# Designing a minibinder against inosine-5-monophosphate dehydrogenase

Our target is inosine-5-monophosphate dehydrogenase from Alphaproteobacteria.

Target sequence: MTIAHILKHKGGTIMGVSPDHSLQEAAAILTDKRVGALVVLDSDGHLEGILSERDIVRLCAQVGAAAMTAKVADAMTKDVLTAAPKDKVDSALARMTDRRIRHLPVLDGQNLVGVVSIGDLVKAKIDEALQEADAMRAYIATG

Starting binder sequence: MEIWEIAWFDPEDPNPDPDRPSASARVRRSGPDSFIVLFNDDGEDYVEDVTGNGMSVRAFALVLREVMKSFYQDPDGENTRLRLLAQ

In silico complex, binder last:
């Protein structure tokens, strides 16, 4: 099972923001669109980072009221690991859990084609396990 | 209502708490052929509806335990706990 398979089933909508956007704008987008993270793109369309609800909470915990004057760049995660569409789900999962990453932007070459969350990978692994269980039952029943 | 929990405890957590796993999945039956899985990782919740394929909730919880062991690189299950929360 590959990352491309997950993107096909979840859809391709990508929610992006600028590092210069206010944190309030980004929080509004996260809430309004009901997404857990936004990709952060520079003016050339290059991936600069990722901003999650947890990043916002963390900044608020660190600086209190000063977070209200912050920009996306101040709160975003900058050291972003990415995946390719052909990557195996198990390989991507190992990197996400090892690095404590909950969202993984997907690049096809230089093009951002989607984002997968740890929840997307859990769903995919559950579905895979159920398919394997069904195959095992069918194999045993033929013996 | 029968509810099972699979909990993973990060072995690198400096302050482990058996009541606060690093990740957890709770599963219950939501219909004749369906389950709800409430997955939590590091405080973030995900809710998934899953077709039951004729399984009991306990059988599905065992499958989910194996998924969690694989997911968190815990093949021997030393950091993964399965427990019945309610019946």
């Amino acid at each position: 099972m590959t990352i491309a398979h997950i993107l096909k089933h979840k859809g391709g909508t990508i929610m992006g923001v600028s590092p210069d956007h206010s944190l309030q704008e980004a929080a509004a987008i996260l809430t309004d669109k009901r997404v857990g993270a936004l990709v952060v793109l520079d003016s050339d369309g290059h991936l600069e980072g990722i901003l999650s609800e947890r990043d916002i909470v963390r900044l608020c915990a660190q600086v209190g009221a000063a977070a209200m004057t912050a920009k996306v760049a101040d709160a975003m995660t900058k050291d972003v690991l990415t995946a390719a569409p052909k990557d195996k789900v198990d390989s991507a999962l190992a990197r996400m859990t090892d690095r404590r990453i909950r969202h993984l932007p997907v690049l096809d070459g230089q093009n951002l084609v989607g984002v997968v969350s740890i929840g997307d990978l859990v769903k995919a692994k559950i579905d895979e396990a159920l398919q394997e269980a069904d195959a095992m039952r069918a194999y045993i029943a033929t013996g | 209502m029968e509810i099972w929990e699979i909990a993973w405890f990060d072995p690198e957590d400096p302050n482990p708490d058996p009541d606060r796993p690093s990740a957890s999945a709770r599963v219950r039956r939501s219909g004749p052929d369906s389950f709800i899985v409430l997955f939590n990782d590091d405080g973030e919740d995900y809710v998934e509806d899953v077709t039951g394929n004729g399984m009991s909730v306990r059988a599905f919880a065992l499958v989910l335990r194996e998924v969690m062991k694989s997911f968190y690189q815990d093949p021997d299950g030393e950091n993964t706990r399965l427990r019945l929360l309610a019946q």

Every complex we discuss is a computed model, and every binding outcome is a prediction rather than a measurement.

## 1. F71V

We begin on the binder's helix, where Phe71 rests against the target's Leu93, Thr97, Ile118, Leu121 and Val122. Substituting valine is predicted to strengthen binding greatly. Val71 keeps only Leu93 and Val122 as partners, so the ring may have been too bulky for this hydrophobic patch. This variant becomes the parent sequence, the best design so far, on which we build.

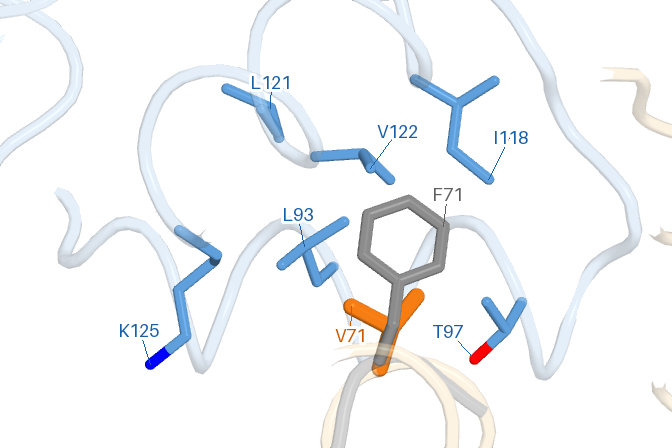
F71V near target Leu93, Thr97 and Val122, with the old side chain gray, the new one orange and target residues blue. Dashes in these pictures mark polar contacts in a single prediction; some don't hold up in repeat predictions, and the text doesn't count them.

## 2. Y46E

Tyr46, on the binder's fourth strand, lies against target Ile118 and Gly119. With glutamate here, predicted binding is about the same, so we keep tyrosine. Glu46 hydrogen-bonds to the target's Ser117 and Gly119 backbone, but repulsion from nearby Asp120 may cancel the benefit.

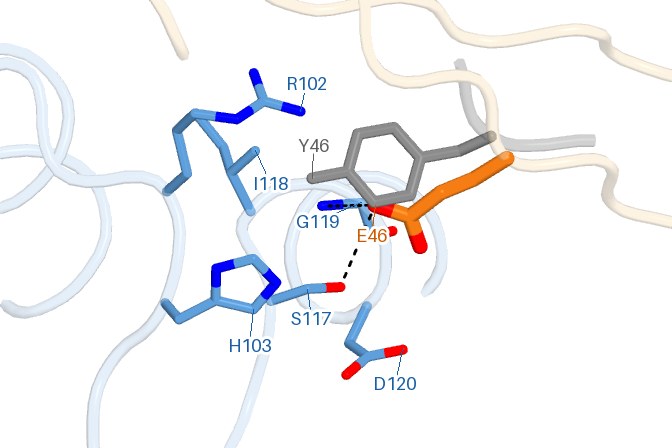
Y46E beside target Ser117, Ile118, Gly119 and Asp120.

## 3. N53R/F60V

Now consider two substitutions together. The binder's loop residue Asn53 makes a backbone hydrogen bond with target Arg137, while its helical Phe60 touches target Ile126 and Leu130. The pair is expected to help, and both enter the parent sequence.

Arg53 forms a salt bridge with target Asp134, although it sits near the positive Arg137. Val60 only grazes Leu130, which binder Val63 now also contacts. The charge pair or the reduced bulk could be responsible; we cannot separate them.

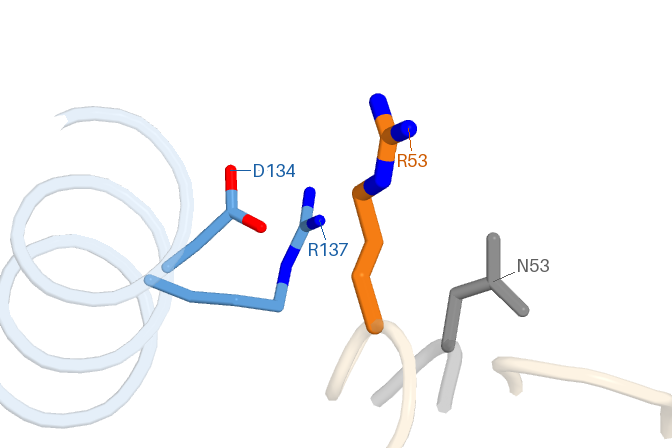
N53R with target Asp134 and Arg137.

## 4. E12D

Glu12, in a binder loop, forms a salt bridge with target Arg100. Shortening it to aspartate is expected to make little difference, and the parent sequence stands. Asp12 has no lasting target contact, which suggests that the bridge contributes little.

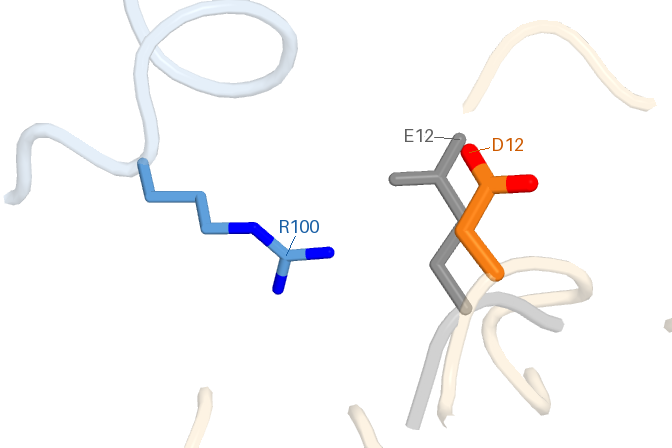
E12D near target Arg100.

## 5. R20D

What if we reverse the charge of Arg20, a binder loop residue with no regular partner on the target? Predicted binding hardly moves, and arginine stays. Asp20 finds no partner either, probably because it lies too far from the interface.

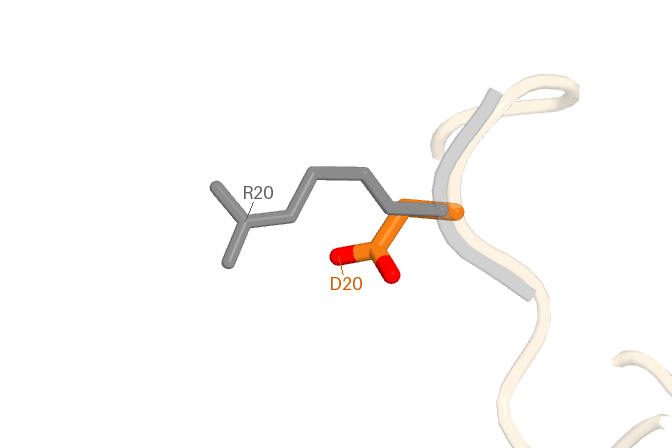
R20D, with no target residue close enough to draw.

## 6. A25F

Ala25, on the binder's second strand, also makes no consistent target contact. Phenylalanine here is predicted to strengthen binding, and we carry it forward. The ring reaches target Val122 and Ile126, plausibly covering hydrophobic surface that a methyl group cannot. Elsewhere, binder Asp41 and Glu44 gain contacts with target Arg102.

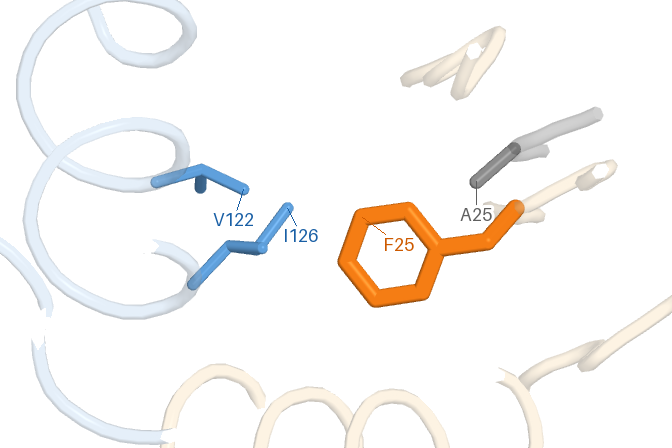
A25F with target Val122 and Ile126.

## 7. V50D

Val50, on the binder's fourth strand, sits against target Ile126 and Leu130. Aspartate is predicted to weaken binding severely, so valine stays. Asp50 holds no stable contact and the binder shifts, with Tyr46 leaving target Ile118 and Gly119. The likely reason is the cost of stripping water from a carboxylate to place it against nonpolar side chains.

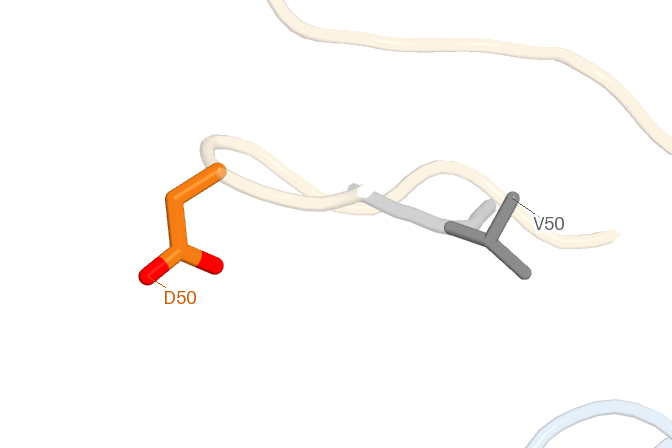
V50D, with the parent binder laid onto the variant's pose and no target residue close enough to draw.

## 8. D10S/E44R

Both of these binder acids form salt bridges: Asp10 with target Arg100, and Glu44 with target Arg102. Changing them to serine and arginine is expected neither to help nor to hurt, and we keep the parent sequence. Ser10 loses its contact, while Arg44 pairs with target Glu53. That bridge may offset the losses, or these charge pairs may all matter little.

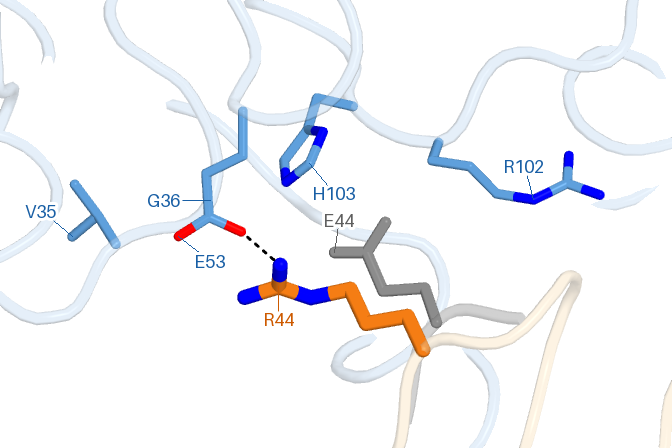
E44R near target Glu53, Arg102 and His103.

## 9. D41L

On the binder's third strand, Asp41 meets target Arg102 through a salt bridge and a backbone hydrogen bond. Leucine leaves predicted binding about level and is not adopted. It leans on target Ile118 and Val122 instead, apparently an even trade of polar for hydrophobic contact.

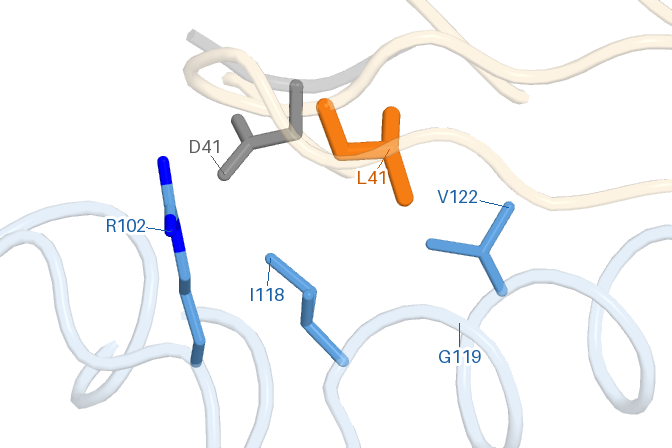
D41L among target Arg102, Ile118 and Val122.

## 10. E48Q/V67L

The binder's strand residue Glu48 lies along target Lys123, and its helical Val67 touches target Lys125 and Ile126. Substituting glutamine and leucine has little predicted effect, so neither is retained. Both keep those partners, and Gln48 adds a hydrogen bond to the target's Gly119 backbone. Binder Val71 loses touch with target Val122, however, which may offset any gain.

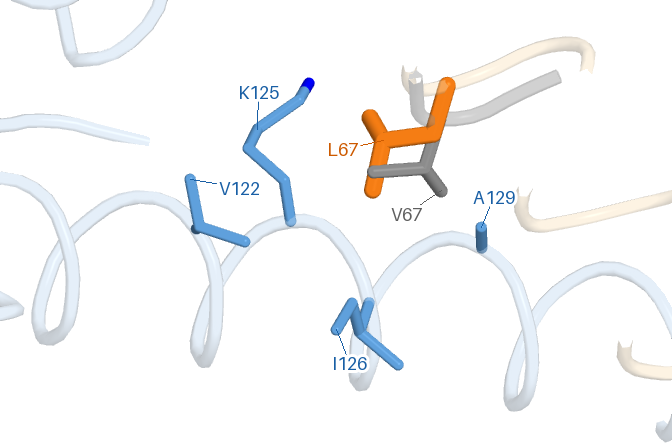
V67L beside target Lys125 and Ile126.

## 11. R28Y/E48L

We return to binder Glu48, against target Lys123, and also change Arg28, a second-strand residue without a persistent target contact. Expected binding is essentially unchanged, as is the parent sequence. Tyr28 remains unengaged and Leu48 still touches Lys123, suggesting that this contact does not need a negative charge.

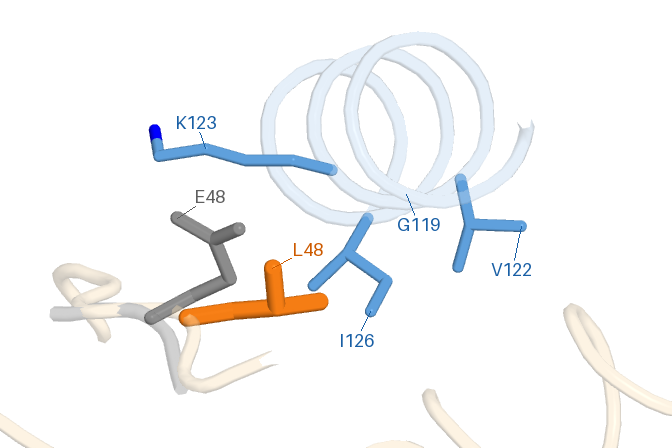
E48L with target Lys123 and its neighbors.

## 12. E44D

Glu44, on the binder's fourth strand, rests on target Arg102 and pairs with its charge. Aspartate is predicted to bind about equally well and is not carried forward. It bridges to both Arg54 and Arg102 of the target, but binder Asp41 loses its backbone hydrogen bond to Arg102, perhaps balancing the gain.

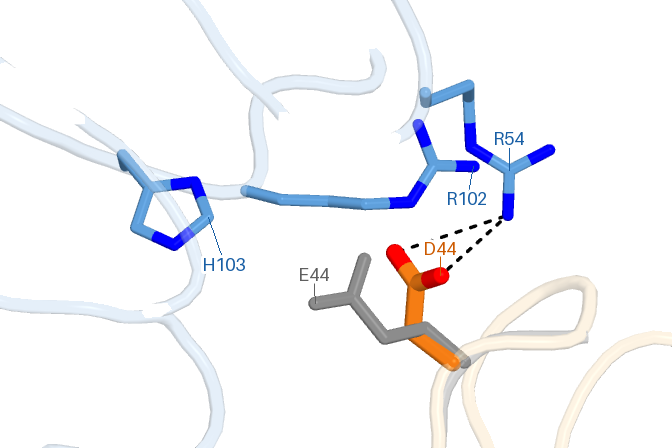
E44D near target Arg54 and Arg102.

## 13. M55S

From a binder loop, Met55 reaches target Leu130. Trimming it to serine is expected to be neutral, and methionine remains. Ser55 merely brushes target Arg137. The lost contact may be dispensable because other binder residues, including Val50 and Val63, also cover Leu130.

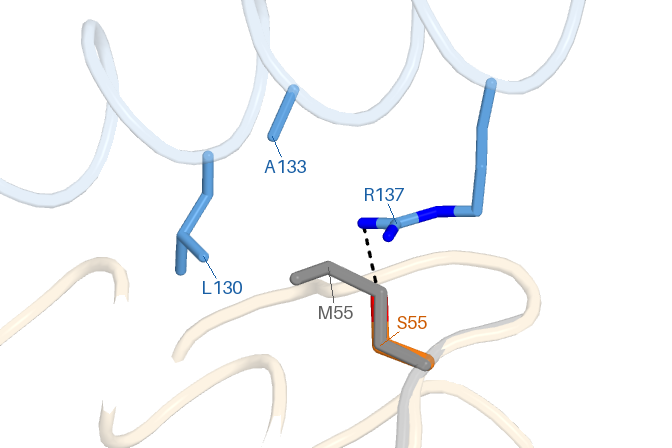
M55S with target Leu130, Ala133 and Arg137.

## 14. E44D/V63I

Here we again shorten binder Glu44, the partner of target Arg102, and enlarge the helical Val63, which touches target Ala129 and Leu130. The prediction shows no real change, so the parent sequence holds. Asp44 repeats its bridges to Arg54 and Arg102, and Ile63 keeps valine's partners. Since E44D alone is neutral, the extra carbon at position 63 probably adds little.

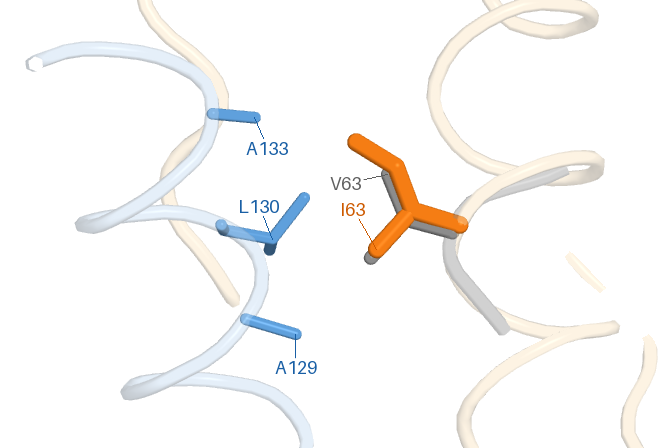
V63I beside target Ala129, Leu130 and Ala133.

## 15. D49Y/R53K

The binder's strand residue Asp49 just skims target Lys123, while its Arg53 bridges to target Asp134. With tyrosine and lysine, binding is predicted to stay much the same, and we take neither. Tyr49 remains marginal. Lys53 touches Asp134 without the salt bridge and makes a backbone hydrogen bond with target Arg137, so that bridge appears not to be essential.

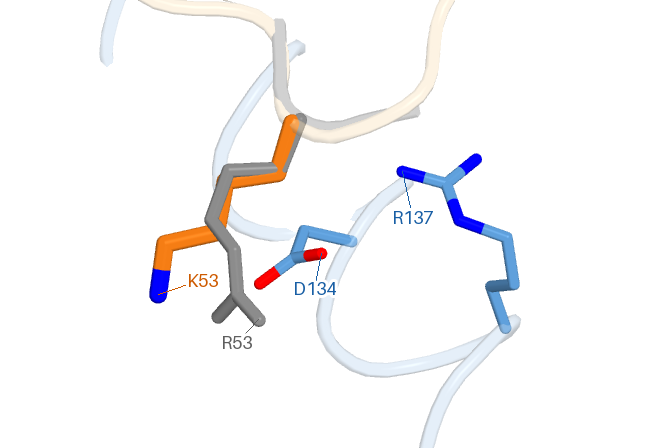
R53K with target Asp134 and Arg137.

## 16. F25M

Binder Phe25 lies across target Val122 and Ile126. Methionine is expected to do about as well, which leaves phenylalanine in place. Met25 touches only Ile126, suggesting that hydrophobic reach matters more here than an aromatic ring.

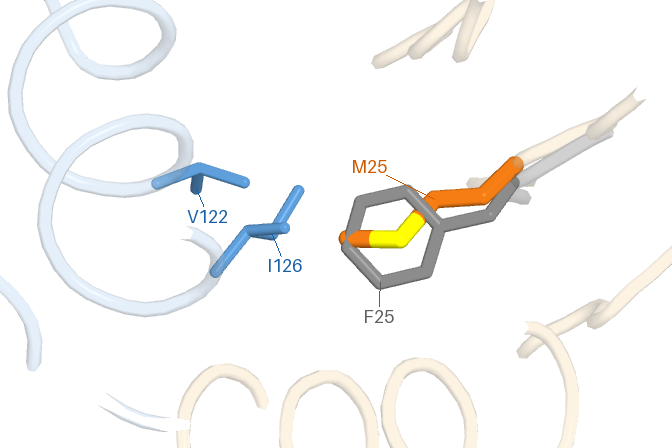
F25M near target Val122 and Ile126.

## What this target wants from a binder

Our best design carries A25F/N53R/F60V/F71V and is predicted to bind far more strongly than the start.

Final binder sequence: MEIWEIAWFDPEDPNPDPDRPSASFRVRRSGPDSFIVLFNDDGEDYVEDVTGRGMSVRAVALVLREVMKSVYQDPDGENTRLRLLAQ

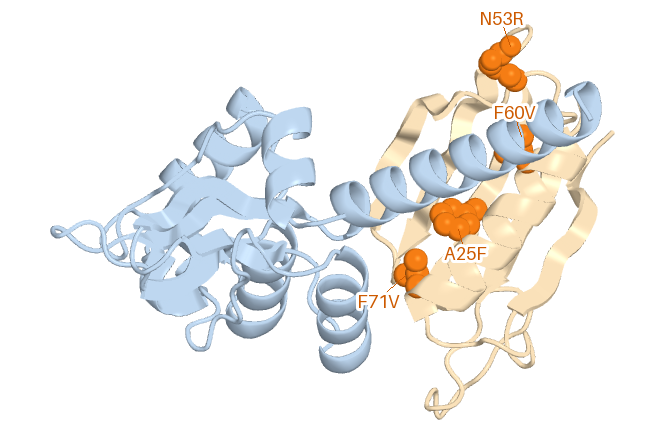
The final complex, with the target pale blue, the binder pale orange and side chains that differ from the start as orange spheres.

The predictions favor a fitted hydrophobic face against the target's Ile118, Val122, Ile126 and Leu130. On the binder, the clearest preferences are a nonpolar residue such as valine at position 50, a compact valine at 71, and a large hydrophobic side chain, phenylalanine or methionine, at 25. Phe39, Val63, Leu64 and Val67 fill out that face, although positions 39 and 64 are untested. Arg53 and Val60 are favored as a pair.

Around this core, binder acids at 41, 42 and 44 complement the target's Arg54 and Arg102 patch, but the rearrangements tried there bring no predicted gain. Above all, the models favor avoiding a bulky ring at binder position 71 and a negative charge at position 50.